The target, a DUF2141 domain-containing protein from Alteromonadales: MNKLQGLMFASMTLMATAAVADEGHELTVVVTGVSSAEGNIRAVLCQEDEQFPNVCEIRQVVPAAEGTVKIVFPDIPAGEYAFAAFHDANDDQRLNFSQNGMPAEGLIFSQDAMGRMGPPNFQDSAFELTDDQRILAAARYFE

The starting binder, a helical miniprotein of 80 residues: QEVSYEELSPEQRRLMDGIGMAVAFNPPDATPEEFAEFKERMEKFAKNLEVLRAVREALQEGKSLAEVIELIKELEKKYQ

Computed backbone of the complex, before any changes:
Amino acid sequence: MNKLQGLMFASMTLMATAAVADEGHELTVVVTGVSSAEGNIRAVLCQEDEQFPNVCEIRQVVPAAEGTVKIVFPDIPAGEYAFAAFHDANDDQRLNFSQNGMPAEGLIFSQDAMGRMGPPNFQDSAFELTDDQRILAAARYFE
Amino acid sequence: QEVSYEELSPEQRRLMDGIGMAVAFNPPDATPEEFAEFKERMEKFAKNLEVLRAVREALQEGKSLAEVIELIKELEKKYQ
């Protein structure tokens, strides 16, 4: 007599209730070159009609890790976006500067865009999201 | 007037890069028009250390972009 009935119905609430999933995609941003595991990576995902990178609704915060960090944006409608992030190593939720005025924290932009004398514009950073997608973006640290 | 990043001194580069990124990531309440005017004025005065230091100090104090733009306009009068 070797039959053990230990499992009651774990209800399969797993219906094909994909009523909400018909419009959103998963974007994974693979941030490379992160210098340390201190603090967090604070990111925004902006649409063209927003003020990239400073005023954007879609945001994520993930723990930092040395080398590579993945940032996942779930349920994103198809469209054109730009990504920006900074490595908030002291976890004060602000981009800080060293005594000599340089950014003390790593900066990340989609398409590896980098403006001179200011941030890149949306068009230089822009990419199109059409389905579940991965993009690469390198962290840059100033000396 | 066009200013090349490569023409800037090390201190001018530090201040310009820092100012631009401070505005980018420490989000002020600013209209697109204010942001565009700010960028234009910063490029115009990229070699003026007095202007650059004043702008950075104002941003560190938490002044709005509108207040910073007015600060630059007042400083411009010294260089007319």
């Amino acid at each position: 007599m070797n039959k053990l009935q230990g499992l009651m119905f774990a209800s399969m609430t797993l219906m094909a209730t994909a009523a909400v999933a018909d419009e959103g995609h998963e974007l994974t941003v693979v941030v490379t070159g992160v210098s340390s595991a201190e603090g967090n990576i604070r990111a925004v995902l902006c649409q063209e009609d927003e003020q990239f990178p400073n005023v954007c609704e879609i945001r994520q915060v993930v723990p930092a890790a040395e080398g590579t960090v993945k940032i996942v944006f779930p349920d994103i409608p198809a469209g054109e976006y730009a990504f920006a992030a900074f490595h908030d190593a002291n976890d004060d939720q602000r981009l800080n500067f060293s005594q000599n005025g340089m950014p003390a924290e790593g900066l990340i932009f989609s398409q590896d865009a980098m403006g001179r004398m200011g941030p890149p514009n949306f068009q230089d950073s822009a990419f199109e999201l059409t389905d579940d997608q991965r993009i690469l973006a390198a962290a840059r640290y100033f000396e | 007037q066009e200013v090349s990043y490569e023409e800037l001194s090390p201190e001018q580069r530090r201040l310009m890069d820092g100012i631009g990124m401070a505005v980018a990531f420490n989000p002020p309440d600013a209209t697109p028009e204010e942001f565009a005017e700010f960028k234009e004025r910063m490029e115009k005065f990229a070699k003026n250390l007095e202007v650059l230091r004043a702008v950075r100090e104002a941003l560190q104090e938490g002044k709005s972009l509108a207040e910073v733009i007015e600060l630059i306009k007042e400083l411009e009068k010294k260089y007319q």

The site on the target combined a hydrophobic stretch of strand (A84, A85, F86, L107 and F109) with several surrounding loops. One loop supplied Q51, P53 and N54, another ran from R94 to P103, and a third ran from M114 to P119.

The starting binder met this surface mainly with its first helix, setting M21 and F25 against the strand residues. Near its N terminus, Y5 lay against target R116 and M117, and E6 formed a salt bridge with that same arginine. At the far end of the helix, binder N26 hydrogen-bonded to the backbone of target L95.

All structures and binding effects here were computed, and none was measured in an experiment. Each design was made from the best one so far, called the template, and compared with it.

The first design, A24V+P28R, was a poorer predicted binder than the starting sequence. Binder A24, in the first helix, had rested against target P53 and P119, while P28 in the following loop had only grazed target N54 and V55. The variant could not be placed on the target with confidence, so its new contacts were unknown. A branched valine may have been too bulky beside the target's prolines, or losing the binder's proline may have loosened the loop. The starting sequence remained the template.

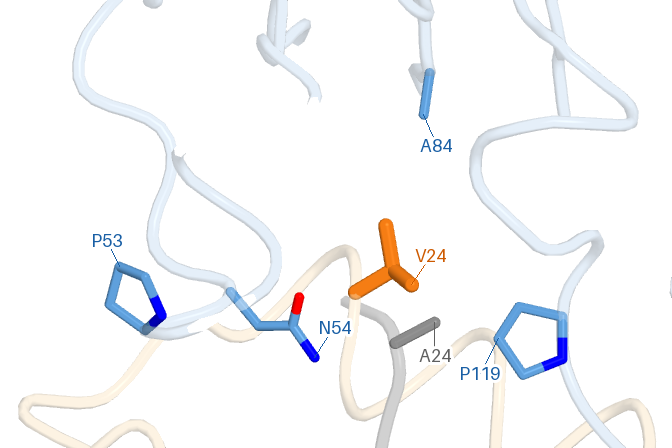
A24V beside target P53, N54, A84 and P119, with the old side chain in gray, the new one in orange and the target's residues in blue. Throughout, dashed lines are the polar contacts of just the one model drawn; only those that persist from model to model count as bonds in the text.

With D17F, predicted binding was greatly improved. The aspartate, in the binder's first helix, had made only marginal contact with target M117. Phenylalanine reached target M102, P103, M114, M117 and F142, and binder M21 and N26 gained packing against target F97 and L95, respectively. Methionine, proline and phenylalanine side chains offer little to a carboxylate, which is costly to take out of water, but they make good neighbors for an aromatic ring. The gain probably came from filling this nonpolar pocket. D17F was carried forward.

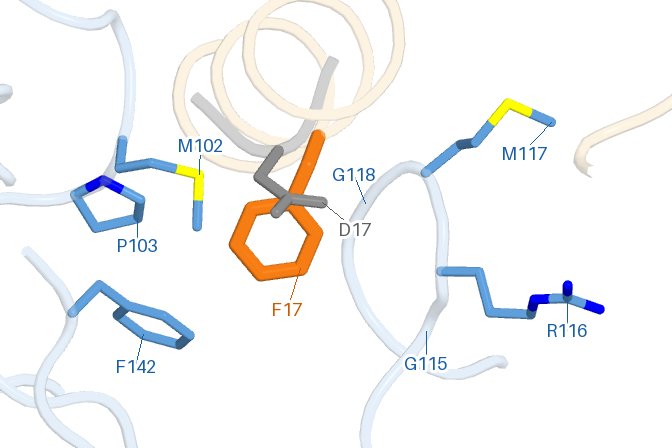
D17F among target M102, P103, M117 and F142.

R56F+I72V raised predicted affinity. In the binder's third helix, R56 had hydrogen-bonded to the backbone of target Q99. Phenylalanine gave up that bond and lay against target F97 and G101, and binder Q60 also came into contact with F97. Position 72, in the fourth helix, had no lasting contact with the target as either isoleucine or valine. Covering the target's aromatic ring was the likelier source of the gain, although the substitutions were not tested separately. Both joined the template.

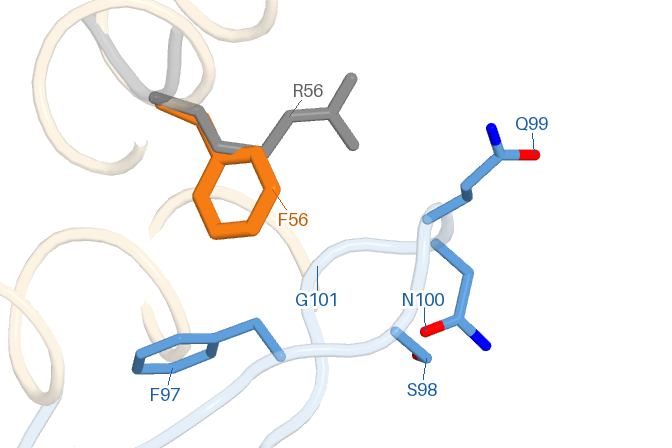
R56F next to the target loop from F97 to G101.

E6K+F25V was a much poorer predicted binder. Lysine in the binder's N-terminal loop lost the salt bridge to target R116, as expected when an acid becomes a base. In the first helix, F25 had packed against target P53, F86, L95, L107 and F109, with a backbone hydrogen bond to N54, and valine kept only the L95 contact. Binder M21 and A24 lost some packing too, though F17 picked up target G115. Either substitution could have accounted for much of the drop, and neither was kept.

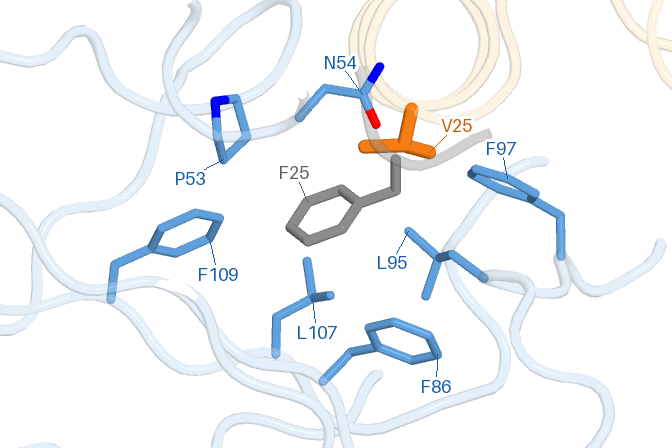
F25V facing target P53, F86, L95, L107 and F109.

Predicted binding was reduced by R14Q+G18I, both in the binder's first helix. Glutamine preserved the arginine's packing on target M102 and added a hydrogen bond to the backbone of N100. Isoleucine pressed against target F97, G101 and M102, where glycine had only skimmed the loop. Meanwhile, binder M21 lost its contact with target P103. One reading is that the new bulk at position 18 disturbed the seating of the helix, though R14Q may have contributed. The template stayed as it was.

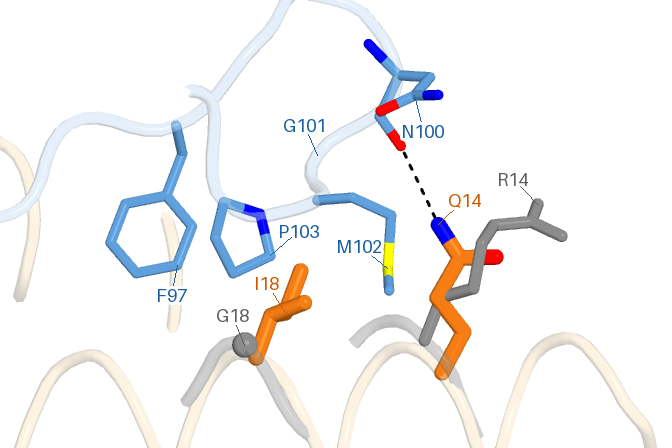
G18I and R14Q along target F97, N100, G101, M102 and P103.

F17D, which restored the original aspartate, lowered predicted affinity sharply. The binder's ring had been in contact with target M102, P103, M114, M117, G118 and F142, whereas aspartate made just a hydrogen bond to the backbone of M117. Binder M21 also slipped away from target P103 and F109. This mirrored the earlier result and suggested that the ring both filled its own pocket and helped seat its neighbor one turn along the helix. F17 stayed.

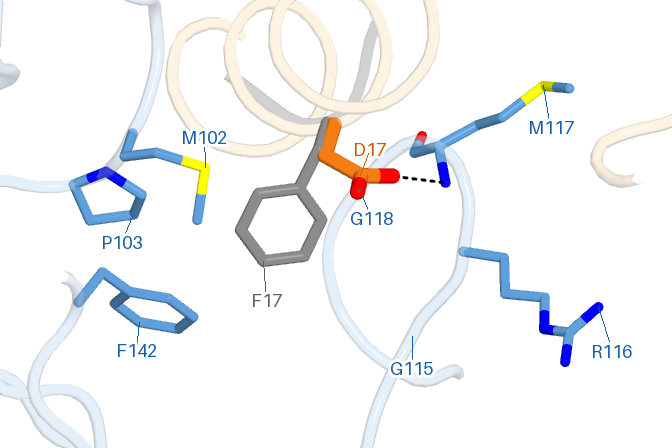
F17D beside target M102, P103, M117, G118 and F142.

L59Q left predicted binding essentially unchanged. The leucine, in the binder's third helix, had only brushed target R94, and glutamine made no consistent contact. With so little leucine surface against the target, there was presumably little to lose by making the position polar. The substitution was not adopted.

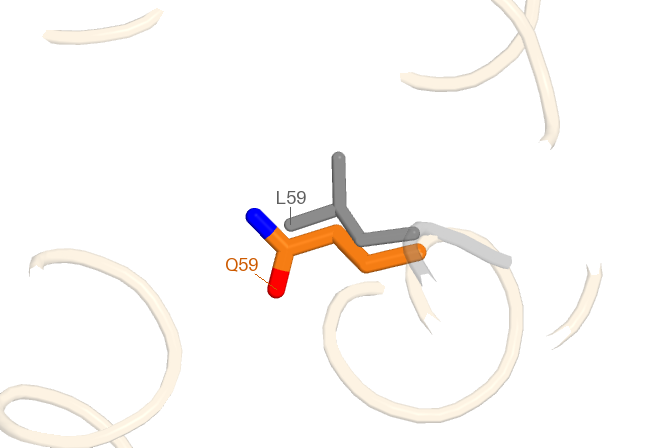
L59Q in the binder, with no target residue near enough to appear.

The F17Q design was a poorer predicted binder. Glutamine hydrogen-bonded to the backbone of target G115, M117 and G118 and leaned on R116, but it gave up the ring's packing on M102, P103, M114 and F142. The penalty was smaller than with aspartate, perhaps because glutamine is neutral and has a longer reach. Still, hydrogen bonds to a loop mostly replace bonds to water, and these apparently did not repay the lost nonpolar contact. The template kept its phenylalanine.

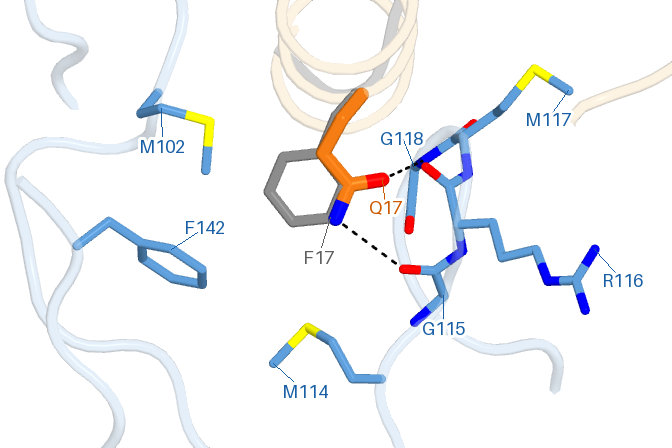
F17Q with target M102, the M114 to G118 loop and F142.

Predicted affinity was also lower for R14H+F17H. At binder position 14, histidine lay against target M102 much as arginine had. At position 17, it retained contact with target M102, P103 and G118, added R116, and hydrogen-bonded to the backbone of R116 and G118, but it no longer reached M114, M117 or F142. A smaller, more polar ring seemed an incomplete substitute for phenylalanine, although the share due to R14H was unknown. Both were set aside.

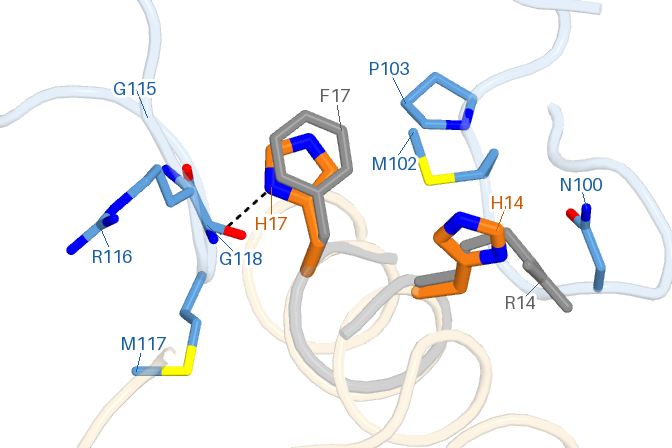
F17H and R14H near target N100, M102, P103, R116 and G118.

P27Q improved predicted binding. The proline, in the loop just after the binder's first helix, had been only loosely in touch with target N54. Glutamine formed a backbone hydrogen bond with that residue, as did binder V23, and binder R14 gained a bond to the backbone of target N100. Proline lacks a backbone NH and restricts the chain's shape, so removing it may have let the end of the helix settle against N54. The benefit may therefore have owed little to the glutamine side chain itself. This design became the template.

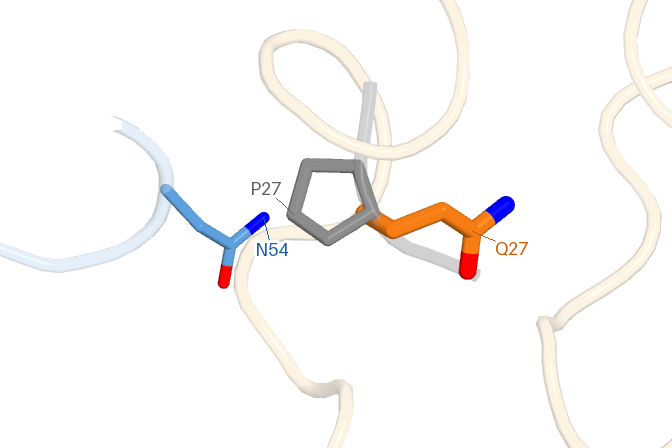
P27Q beside target N54.

R13K+P32K made no real difference to predicted affinity. Binder position 13, in the first helix, had no stable target contact with either basic side chain. In the second helix, P32 had grazed target Q51, and lysine was similarly tentative with Q51 and D49. Binder R14 lost its hydrogen bond to target N100 at no evident cost. Bringing a positive charge near a target aspartate was apparently not enough when the two scarcely met. Neither substitution was retained.

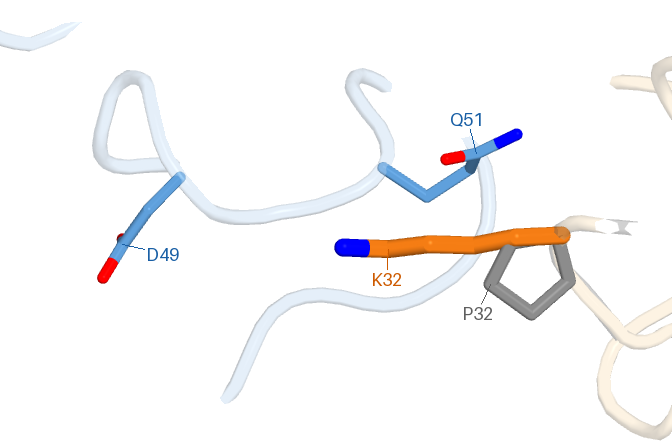
P32K near target D49 and Q51.

For L8M+F25I, predicted binding was about the same as the template's. Methionine in the binder's N-terminal loop packed on target M117, which leucine had hardly reached. Isoleucine at position 25 held on to target F86 and L95 but lost P53, L107 and F109. Elsewhere, binder F17 gained target G118, and binder V23 lost its bond to N54. An aromatic ring at position 25 was thus not indispensable, at least alongside L8M. Isoleucine may have filled enough of the space, or the methionine may have offset a loss. The template did not change.

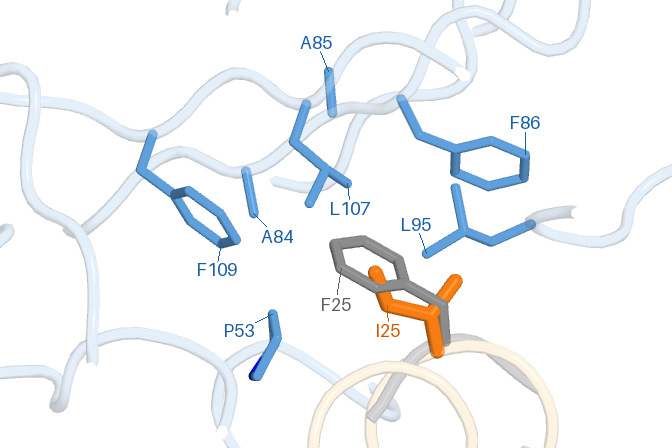
F25I facing target P53, F86, L95, L107 and F109.

G18Y+M21A reduced predicted binding severely. In the template's first helix, M21 had spanned target F97, P103, L107, F109, G118 and P119, while G18 sat just off target F97 and G101. The variant yielded no reliable model of the complex. Alanine would be expected to leave a hollow in the middle of the interface, and tyrosine could have crowded the target loop, but the two effects could not be separated. Both were dropped.

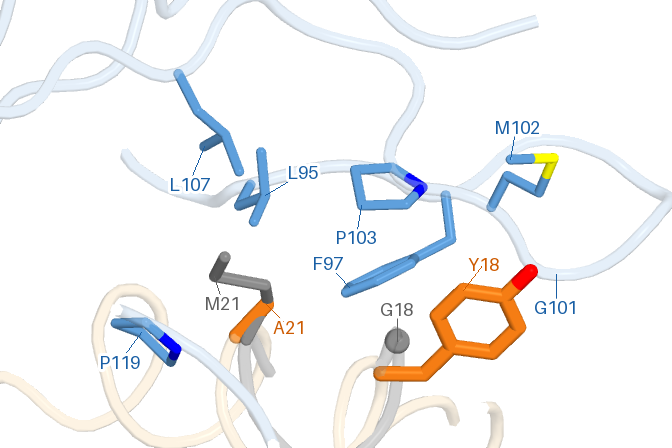
M21A and G18Y with target F97, G101, P103, L107 and P119.

On its own, P32K left predicted affinity unchanged. This time the lysine in the binder's second helix packed against target Q51, a firmer contact than proline had made. As in the design that paired it with R13K, it brought no advantage, which suggested that this edge of the interface contributed little. The template kept P32.

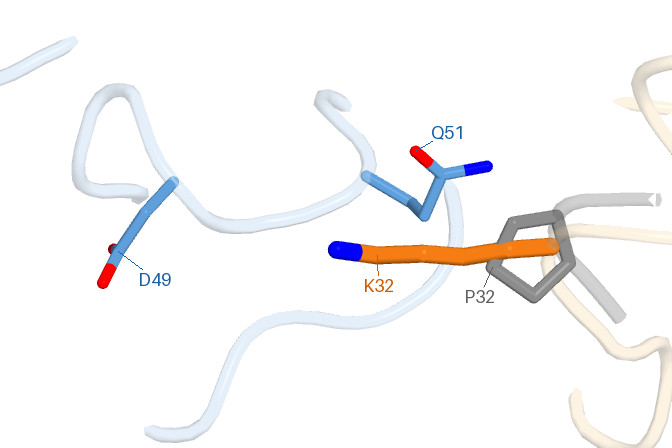
P32K alongside target D49 and Q51.

A66E was neither a better nor a poorer predicted binder. Position 66 lay in the binder's fourth helix, and neither alanine nor glutamate engaged the target. Glutamate is generally comfortable in a helix, and the added charge had no partner across the interface. It was not carried forward.

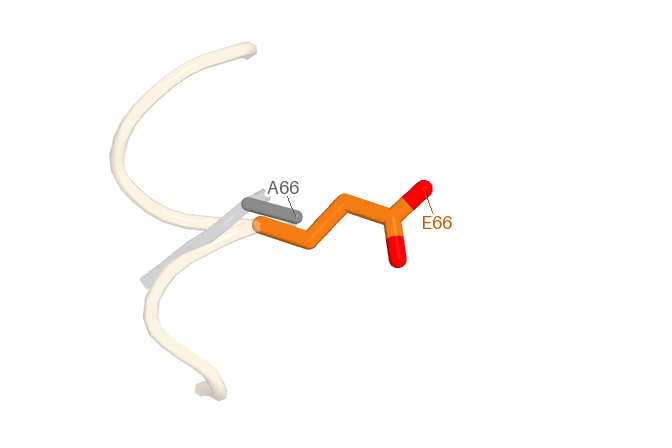
A66E in the binder, with no target residue close enough to show.

Predicted binding held steady with F45L. Neither side chain at this position in the binder's second helix had a persistent contact with the target. The hydrogen bond from binder R14 to target N100 disappeared, again without a noticeable penalty, so that bond was probably a minor part of the interface. F45 was left in place.

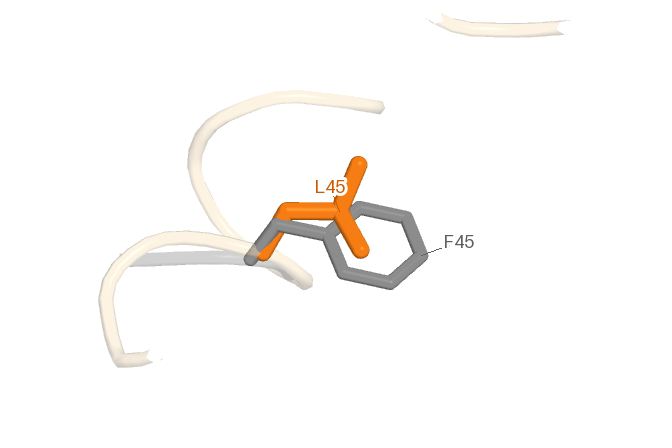
F45L in the binder, with no target residue within drawing range.

G18F lowered predicted affinity. Where glycine in the binder's first helix had lightly touched target F97 and G101, phenylalanine packed against F97 and E143. At the same time, binder F17 lost target M102 and binder Q60 lost target F97. The new ring seemed to make its contacts at the expense of existing ones. Here the change at position 18 stood alone, and it agreed with the designs containing isoleucine or tyrosine in suggesting that there was little room for bulk. Glycine remained.

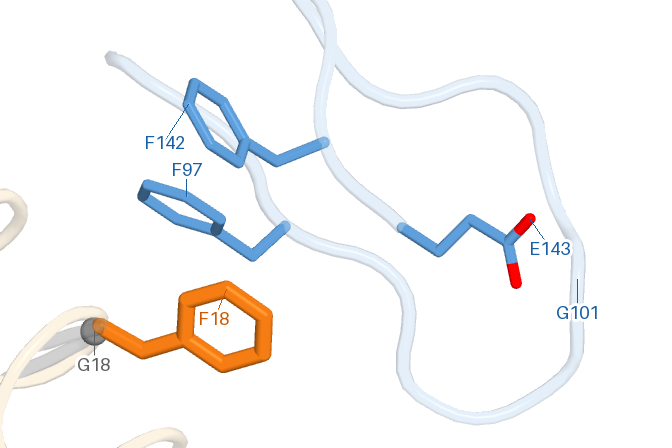
G18F near target F97, G101, F142 and E143.

F17N+M21F was a poorer predicted binder than the template. Asparagine at binder position 17 touched target M117 and hydrogen-bonded to the backbone of G118, abandoning M102, P103, M114 and F142. Phenylalanine at position 21 kept all of the methionine's partners and added target L95. Given the other polar residues tried at position 17, F17N was the more likely cause, but M21F was never assessed alone. The pair was not kept.

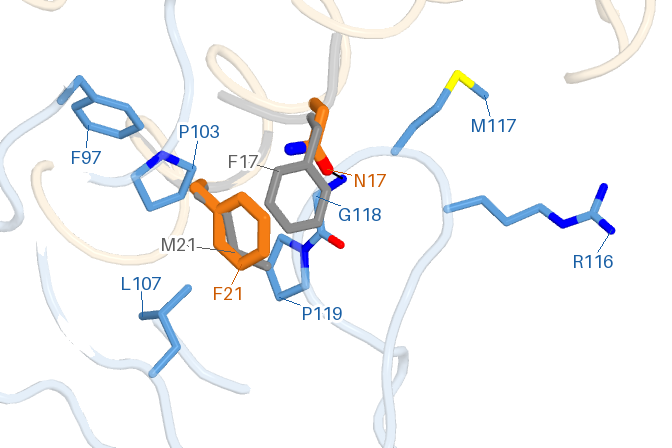
M21F and F17N with target F97, P103, L107, M117, G118 and P119.

With A30G, predicted binding was effectively unchanged. This residue, in the loop between the binder's first two helices, traded a faint contact with target Q51 for an equally faint one with V55. Binder F25 gained target A85 and lost P53, binder P32 packed on target Q51, and binder Q27 lost its backbone bond to target N54. These small shifts may have cancelled out, though they also cautioned against crediting the P27Q gain to that single bond. The template kept A30.

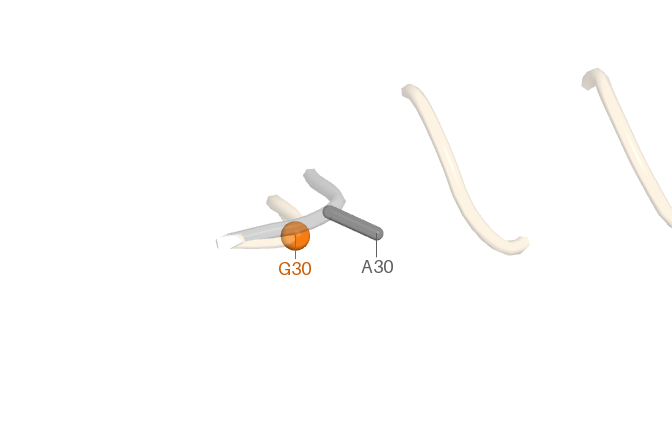
A30G in the binder, with no target residue near enough to be drawn.

The best design overall carried D17F+P27Q+R56F+I72V. It was a far better predicted binder than the starting sequence, and its interface was modelled with confidence.

Its sequence: QEVSYEELSPEQRRLMFGIGMAVAFNQPDATPEEFAEFKERMEKFAKNLEVLRAVFEALQEGKSLAEVIELVKELEKKYQ

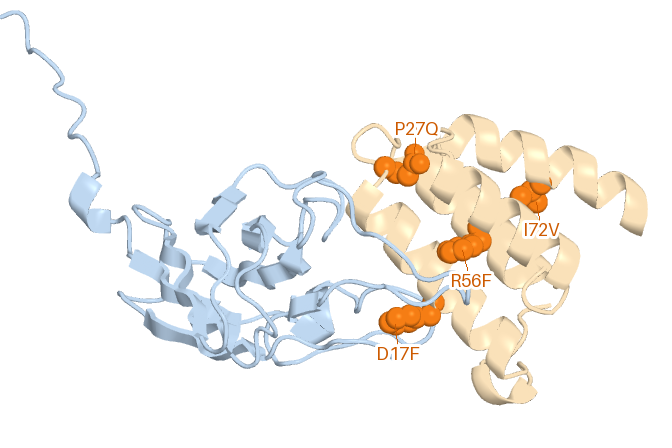
The final complex, with the target in pale blue, the binder in pale orange and the side chains that differ from the start as orange spheres.

Against this target, the predictions favored a row of hydrophobic side chains along the binder's first helix. The clearest preference was for phenylalanine at position 17, in the pocket formed by target M102, P103, M114 and F142. Position 21 appeared to need a large nonpolar residue, such as methionine, over target P103, L107 and F109. Position 25 suited phenylalanine against target F86 and L95, with isoleucine tolerated alongside L8M.

Around that core, the predictions favored glycine at binder position 18 and glutamine over proline at 27, near target N54. Phenylalanine at 56, covering target F97, was also favored, with the caveat that it arrived together with I72V. The small A24 and the salt bridge from binder E6 to target R116 seemed worth preserving, though each was changed only as part of a pair.

The main things to avoid, by these predictions, were a polar or acidic residue at binder position 17, even one making new hydrogen bonds, and a bulky residue at 18. Designs that cut position 21 to alanine or 25 to valine also fared badly, each with a second substitution present. The changes tried at binder positions 13, 30, 32, 45, 59 and 66 made little difference to predicted binding.